# Nanobody mutations against a Xanthomonadaceae membrane protein

The target is a membrane protein from Xanthomonadaceae, possibly a single domain of it: MAVAEAESASAAPDAATEADYRQSVSKALAKTPGVIRGIWQTQLTLVIDRSGDDAQVWPRICKEVERYPSLRTVRIQLNPRPDHDEPVRWRQCRTF

The starting nanobody, numbered sequentially along its chain: QVQLQESGGGLVQPGGSLRLSCAASGLTSRIHEMGWFRQAPGKEREFVAMIMTSIGITDYADSVKGRFTISRDNGKNTVYLQMDSLKPEDTAVYYCAALVILSPDPDYIDLEISWGQGTQVTVSS

Predicted starting complex, target first:
């Protein structure tokens, strides 16, 4: 039987709780070396401005996002460093 | 390595509807997400909608929520953008985009964007 409340029984936190998780991630990223800021463009898209190179920042960004399992599907857009001619990068931190 | 072909653009009256299509070919098993961006004259290209191809999760820009619907056909690597209640501010070149897996990594899914050539949508009274 498809339970009308299946989503409320076990799976995801409610929308207010997920918003708290996203805010917590943004606050932590603002204090993360090599990261300038993380801004949620949508509830599934996190846009990163950074000063550090990819190898420095990706582990640090992913550490913060992975603290909350409900955020594991979010798309992370990594903007180029200021004054660098490099492409925008996209990544999802966790693989299943 | 992935090629994208858009169709369905055109001229439409305000309040009207259009359906865009994008067919992917090439290394389509590497496609993680497909969707749409748009660019109006003199403006930056902006995100419109995306769908994760394996699990079907959708994402929309706030400006199009409730008016646009992204969908895919079963296993054919084609995505559609149903655009309803069109407004003059929706006038833009619409680009199909695919986020393609670059290489496996145990801790990440590393992605690169691939672009279509674009299709013009004009909403004019």
């Amino acid at each position: 039987m498809a339970v009308a409340e299946a989503e409320s029984a076990s799976a995801a936190p409610d929308a207010a709780t997920e918003a708290d998780y996203r805010q917590s991630v943004s606050k932590a990223l603002a204090k993360t070396p090599g990261v300038i800021r993380g801004i949620w463009q949508t509830q599934l898209t996190l846009v990163i401005d950074r000063s550090g190179d990819d190898a420095q920042v990706w582990p640090r960004i992913c550490k913060e996002v992975e603290r909350y399992p409900s955020l594991r599907t979010v798309r992370i857009q990594l903007n180029p460093r200021p004054d660098h001619d490099e492409p925008v990068r996209w990544r999802q931190c966790r693989t299943f | 390595q992935v090629q994208l072909q858009e169709s369905g653009g055109g001229l439409v009256q305000p309040g009207g509807s259009l359906r865009l299509s994008c067919a992917a070919s090439g290394l389509t098993s590497r496609i993680h997400e497909m969707g749409w961006f748009r660019q109006a004259p003199g403006k930056e290209r902006e995100f419109v909608a995306m769908i994760m191809t394996s699990i079907g999760i959708t994402d929309y820009a706030d400006s199009v929520k409730g008016r646009f619907t992204i969908s895919r056909d079963n296993g054919k690597n084609t995505v559609y953008l149903q655009m309803d209640s069109l407004k003059p501010e929706d006038t833009a070149v619409y680009y199909c985009a695919a986020l393609v897996i670059l290489s496996p990594d145990p801790d990440y899914i590393d992605l690169e964007i691939s672009w279509g050539q674009g299709t013009q949508v004009t909403v004019s009274s």

Every structure and binding outcome here is a computed prediction, and none has been measured in an experiment.

1. What does M52F+I57L do to the starting nanobody, our first template, where CDR2 residue M52 rests on target T73 and I57 grazes target L44 and T73? Computed binding stays about level, and the template is kept. L57 settles against L44 while F52 only skims the target, so a small gain and a small loss may cancel.

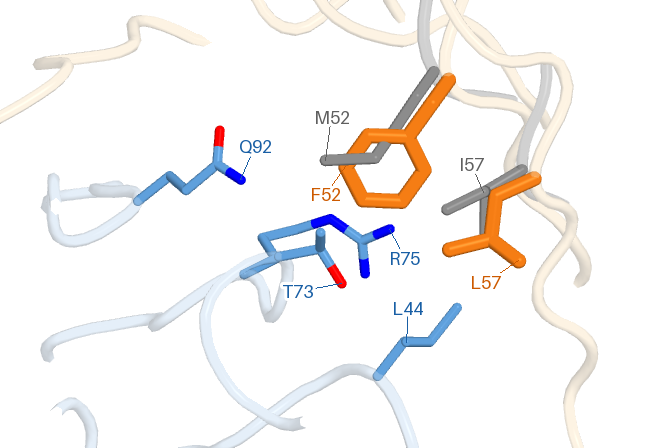
M52F+I57L near target L44, T73 and R75, with old side chains gray, new ones orange and target residues blue. Here and below, any dashes link polar atoms that lie close in one sampled model; a bond that most other predictions lack is treated as absent in the text.

2. Binder E33 forms a salt bridge with target R75, Y108 lies against target W58, C62 and R91, I109 pairs backbones with target Q92, and D105 has no steady partner. How does E33S+D105Q+Y108L+I109Y fare? It brings a large predicted loss, with no reliable placement on the target. Removing the salt bridge is a plausible cause, but any of the four mutations could contribute.

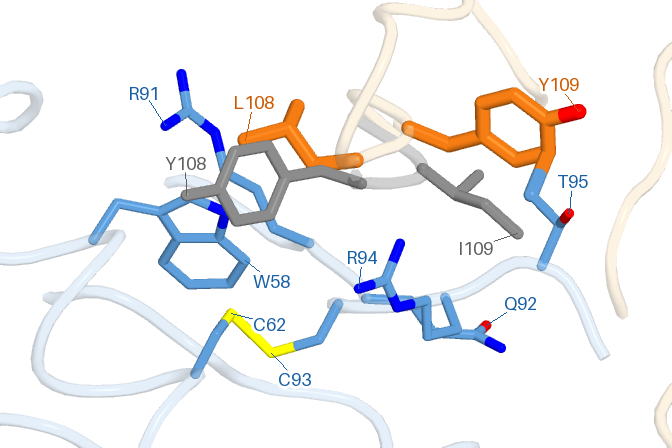
Y108L+I109Y beside target W58, C62, R91 and Q92.

3. In CDR3, L99 touches target R75 and W90, and I113 also meets W90. What follows from L99W+I113L? The modelled interface improves, and this mutant becomes the template. Both positions keep their partners, while binder M50, M52 and I57 now gather on target L44. The broad tryptophan ring probably covers the flat arginine and tryptophan surfaces better, although its effect is not separated from that of I113L.

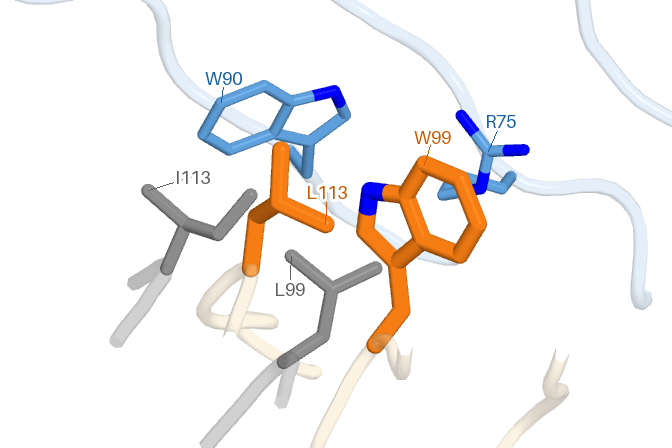
L99W+I113L with target R75 and W90.

4. Binder P104 has no lasting contact with the target, so does P104Y matter? Computed binding goes up, and Y104 joins the template. The tyrosine lies against target R94, suggesting that an aromatic ring offers the arginine a surface that proline cannot. Freeing the loop from proline's rigidity may also help.

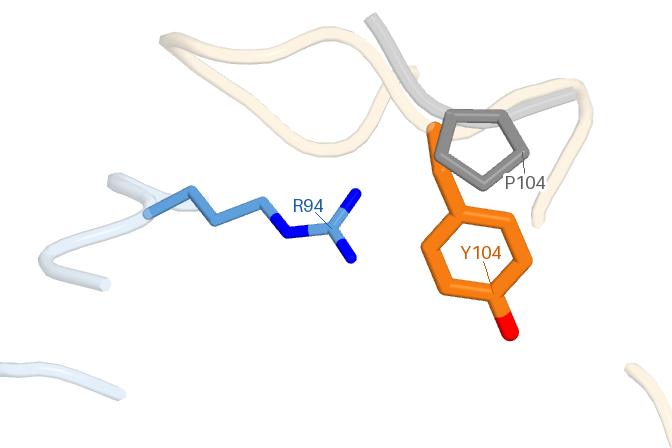
P104Y next to target R94.

5. Binder Y104 now rests on target R94, while L111 touches target R75, W90 and R91 and pairs backbones with W90. Where does Y104E+L111F land? It comes out behind in the prediction. E104 makes a salt bridge with R94 and F111 keeps the backbone bond, but hydrogen bonds from binder H32 to target Q92 and binder T58 to target Q43 disappear. F111 also trades R75 for Q92, so its bulk may disturb the neighbouring fit.

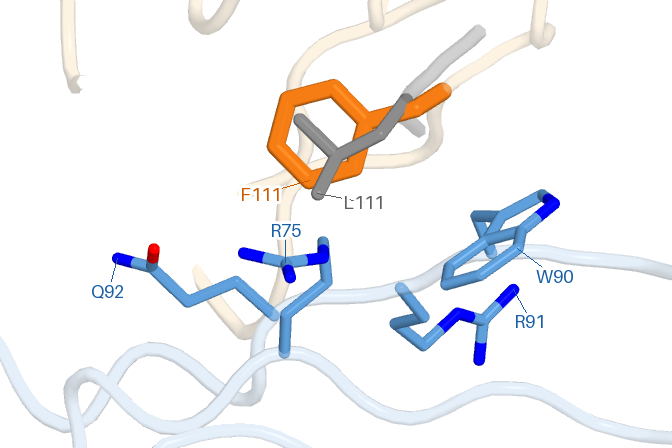
L111F among target R75, W90, R91 and Q92.

6. What comes of W99L+P106Y+I109T+L113A, given that binder W99 covers target R75 and W90, P106 brushes R94, I109 pairs with Q92, and L113 touches W90? Computed binding goes down sharply, and no dependable complex emerges. Shrinking two side chains around target W90 probably strips away useful hydrophobic contact, though the other mutations may share the blame.

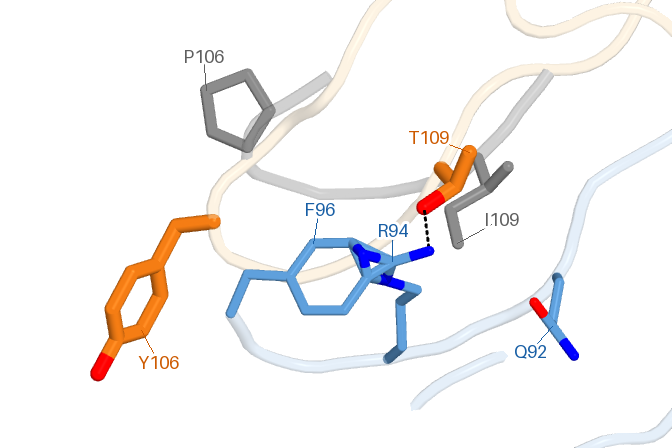
P106Y+I109T near target Q92, R94 and F96.

7. Binder I57 touches target L44, the T58 backbone bonds to target Q43, Y108 lies on target W58 and R91, and L113 meets target W90. How does I57L+T58W+Y108Q+L113I compare? It outperforms the template in silico and replaces it. The binder shifts, and its new W58 reaches target A6, E7, A9 and S10 while retaining the Q43 bond. L57 and Q108 keep their partners, and binder H32 gains target T73 and R75, whereas I113 and Y104 lose their packing. The added tryptophan surface is a likely contributor, but it is not tested alone.

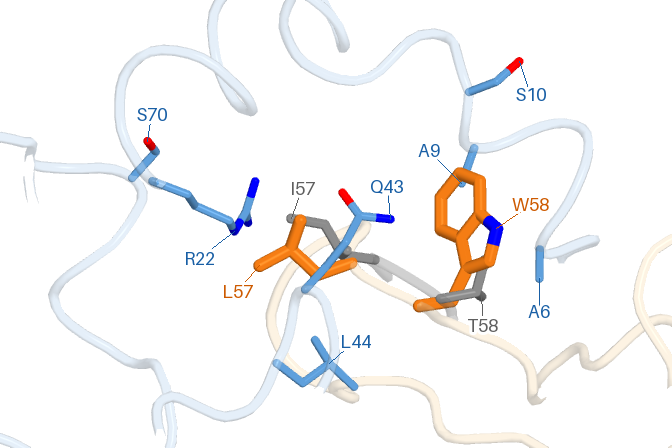
I57L+T58W near target A6, S10, Q43 and L44, with the old binder laid onto the new pose.

8. The backbones of binder P106 and D107 hydrogen-bond to target R94 and W58, respectively. What is the effect of P106K+D107N? The result is a predicted loss. K106 finds no steady partner and N107 makes only glancing contacts. Losing both backbone bonds seems to outweigh gains elsewhere, including a hydrogen bond from binder Q108 to target W58.

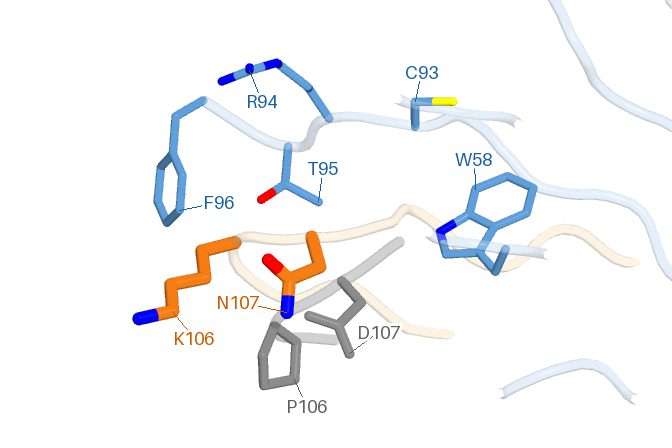
P106K+D107N beside target W58, C93 and R94.

9. Binder M52 sits on target L44 and T73, binder W58 on the target's N-terminal stretch, W99 on target R75 and W90, and Q108 on target W58 and R91. What happens with M52R+W58T+W99L+Q108L? The modelled interface deteriorates badly. In a shifted pose, both leucines keep their partners, but T58 loses the N-terminal contacts. R52 bonds to the T73 backbone yet puts positive charge near R75, so repulsion may compound the lost packing.

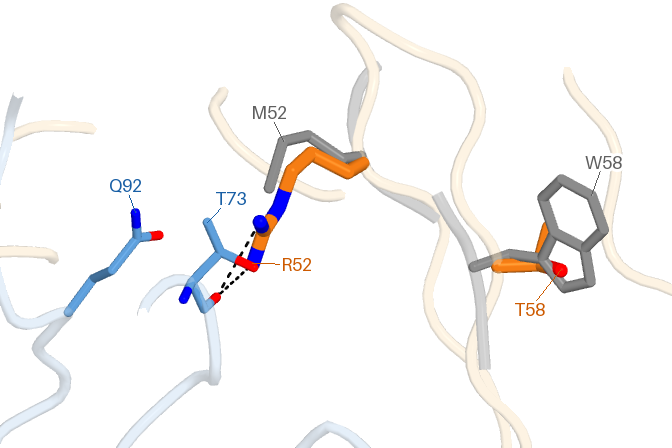
M52R+W58T with target T73 and Q92, the old binder laid onto the new pose.

10. How does the template respond to H32L+L111W, when its H32 hydrogen-bonds to target T73 and Q92 and touches R75, and its L111 nestles among target R75, W90 and R91? The mutant falls far behind in the prediction and has no convincing bound position. Leucine cannot supply histidine's side-chain hydrogen bonds, and tryptophan may be too large for position 111.

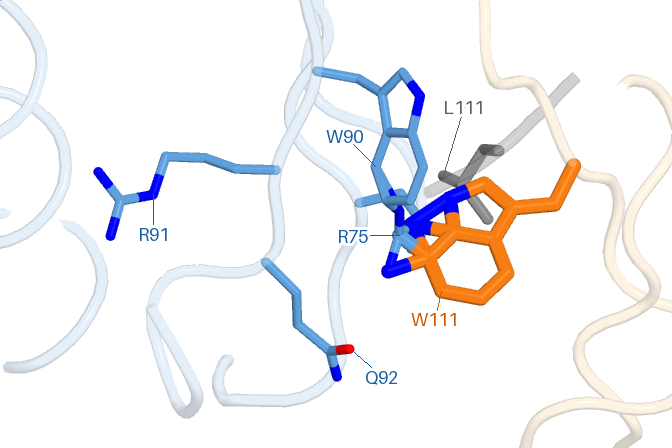
L111W among target R75, W90, R91 and Q92.

11. Binder W58 contacts target A6, E7, A9, S10 and Q43, and binder W99 covers target R75 and W90. What does W58T+W99L, a return to the starting residues, do? Computed binding drops steeply, leaving the pose uncertain. The tryptophans appear important as a pair, though their shares are unknown. The starting nanobody forms a modelled interface without either, so this dependence may reflect the other mutations acquired since.

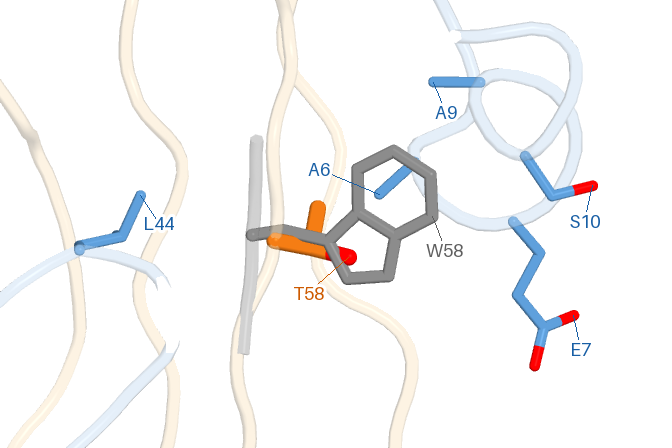
W58T laid onto the earlier pose, near target A6, E7, A9 and S10.

12. What about E33A+W58P+W99L+Q108Y, which alters the same two binder tryptophans, the salt bridge to target R75 and the contact with target W58 and R91? It underperforms severely in silico, with no trustworthy arrangement of the complex. Losing both tryptophans could be enough, and removing the charge or constraining CDR2 with proline may add to the cost.

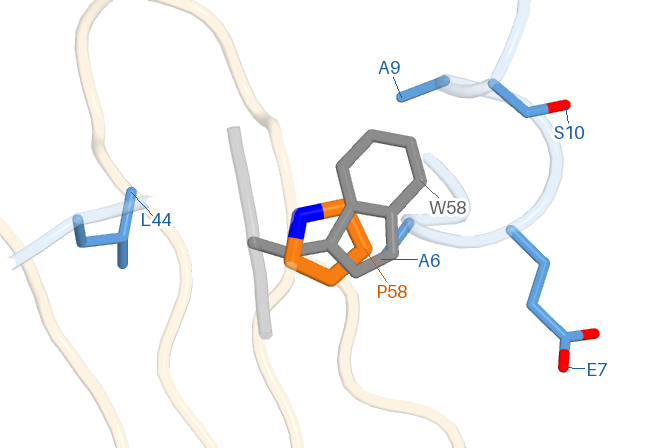
W58P laid onto the earlier pose, near target A6, E7, S10 and L44.

13. Binder I51 only grazes target L44, whereas L111 fits against target R75, W90 and R91. How does I51T+L111K turn out? The predicted loss is large, and the binder cannot be placed with confidence. Lysine would bring positive charge between two arginines, a likely penalty, while I51T might disturb the nanobody's own packing.

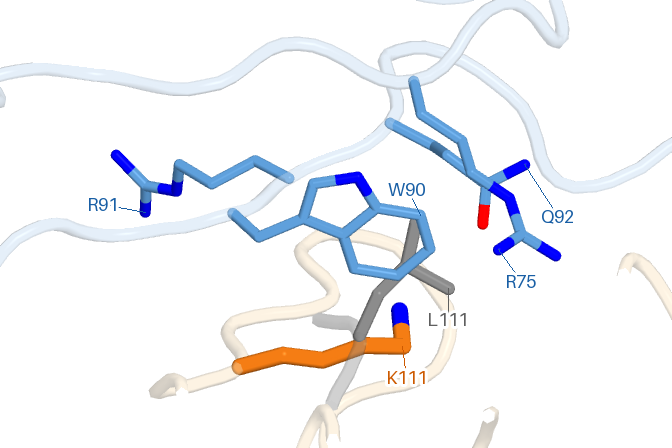
L111K among target R75, W90, R91 and Q92.

14. Binder S103 has no steady target partner, and the P106 backbone bonds to target R94. What does S103R+P106K yield? It gives a predicted gain and becomes the template. R103 makes no lasting contact and K106 merely brushes R94, but the backbone of binder D105 now bonds to R94. The loop may settle differently, though the contacts explain little. P106K also appears in mutant 8, which falls behind, so it cannot be called helpful by itself.

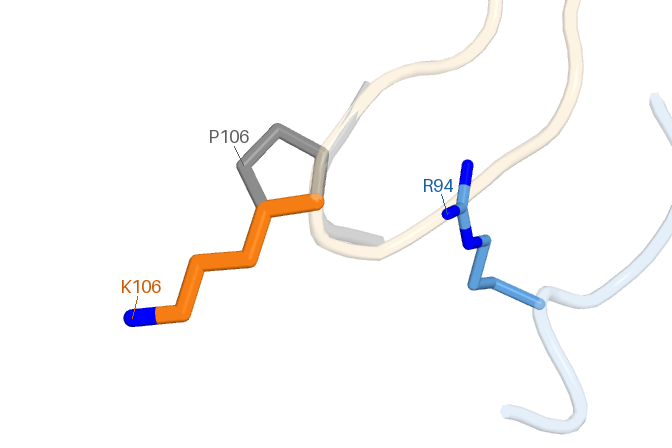
P106K next to target R94.

15. With binder M52 resting on target L44 and T73, and the D107 backbone bonded to target W58, how does M52N+D107Q perform? The modelled interface deteriorates greatly. Q107 keeps the backbone bond, but N52 loses touch with the target, the pose shifts, and the bond from binder D105 to target R94 goes. Short, polar asparagine probably suits the L44 patch poorly, and losing the negative charge at 107 may also matter.

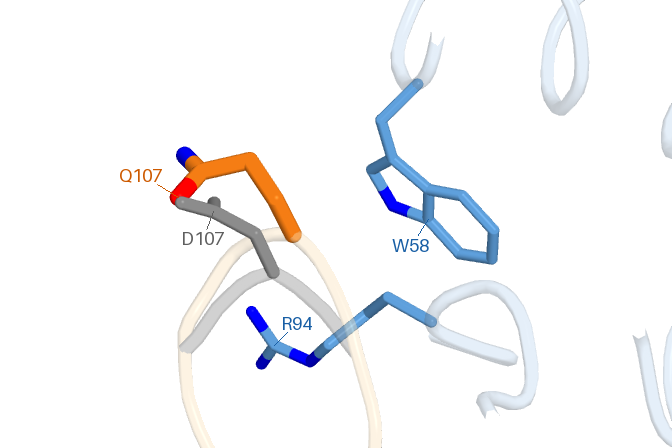
D107Q with target W58 and R94.

16. Binder H32 engages target T73, R75 and Q92, M52 touches target L44 and T73, and the D105 and I109 backbones bond to target R94 and Q92, respectively. Where does H32T+M52N+D105E+I109Q stand? It comes out far behind in the prediction, without a well-defined pose. M52N again accompanies a large loss, but threonine at 32 may also be too short to reach histidine's partners.

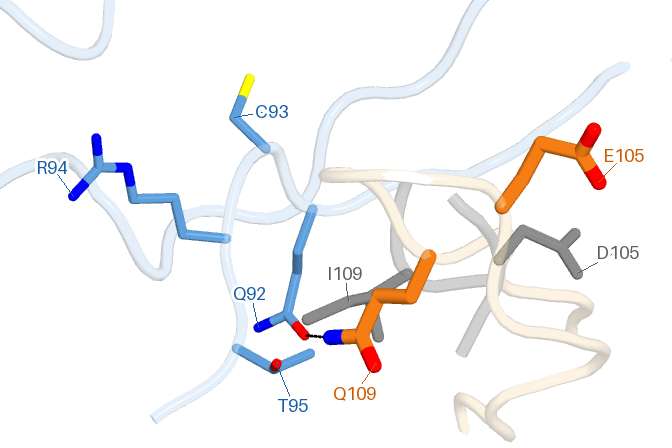
D105E+I109Q along target Q92, C93, R94 and T95.

17. Binder Q108 lies on target W58 and hydrogen-bonds to target R91, which also forms a salt bridge with binder D110. What does Q108L+D110N change? Computed binding goes down by a wide margin. L108 retains packing without the hydrogen bond, and N110 replaces the salt bridge with a neutral hydrogen bond. The pose shifts, bringing binder R103 near R91, so a poorer charge balance is a likely reason.

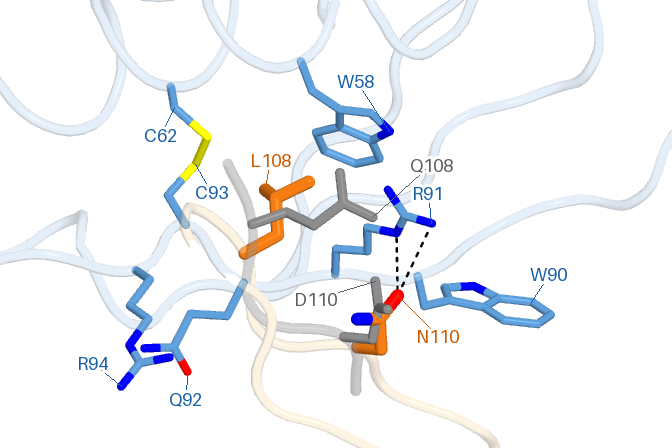
Q108L+D110N near target W58, W90, R91 and Q92.

18. Binder E33 pairs with target R75, M50 touches target L44, D59 meets target T42 and Q43, and the D105 backbone bonds to target R94. What results from E33G+M50N+D59I+D105N? The mutant underperforms heavily in silico, and its placement is unresolved. Removing three acidic residues probably weakens attraction to this arginine-rich surface, and M50N may give up hydrophobic contact as well.

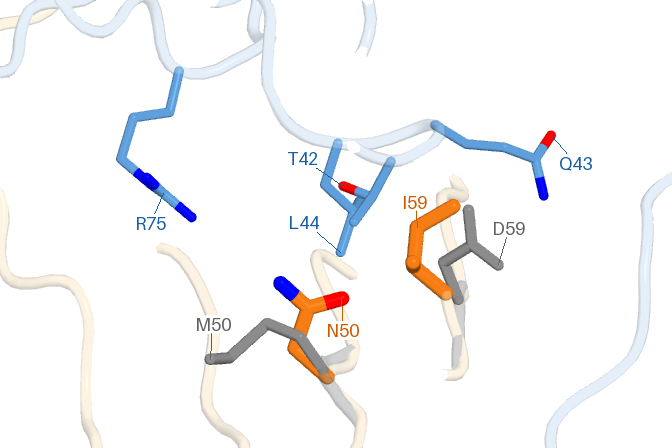
M50N+D59I laid onto the earlier pose, near target T42, Q43, L44 and R75.

The best design is mutant 14, which carries I57L+T58W+L99W+S103R+P104Y+P106K+Y108Q and comes out far ahead of the start in the prediction: QVQLQESGGGLVQPGGSLRLSCAASGLTSRIHEMGWFRQAPGKEREFVAMIMTSIGLWDYADSVKGRFTISRDNGKNTVYLQMDSLKPEDTAVYYCAAWVILRYDKDQIDLEISWGQGTQVTVSS

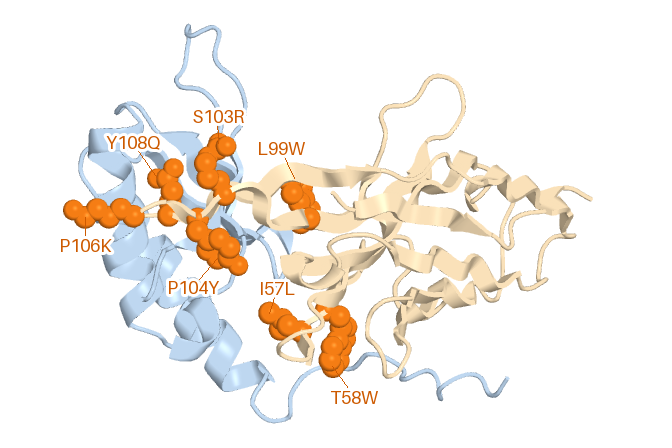
The final complex, with the target pale blue, the binder pale orange and side chains that differ from the start as orange spheres.

The predictions favor a binder that meets target R75, W90 and R91 with both hydrophobic surface and complementary charge. In CDR3, that means a broad aromatic residue at 99 and leucine at 111, with the backbones of 109 and 111 paired to target Q92 and W90. Acidic residues at binder 33 and 110 supply salt bridges to R75 and R91, while binder H32 and Q108 add hydrogen bonds.

In CDR2, the predictions favor hydrophobic side chains at 50, 52 and 57 around target L44, tryptophan at 58 toward the target's N-terminal stretch, and D59 beside target T42 and Q43. In the CDR3 loop, the backbones of D105 and D107 hold target R94 and W58. Tyrosine at binder 104 is the only mutation with an isolated predicted gain, although its R94 contact does not persist. The other preferences are inferred from combined mutations.

The changes to avoid, on this computed evidence, are positive charge at binder 52 or 111, aromatic bulk at 111, short polar residues facing target L44, replacement of H32, removal of the acids at 33, 107 or 110, and loss of the tryptophans at 58 and 99 together.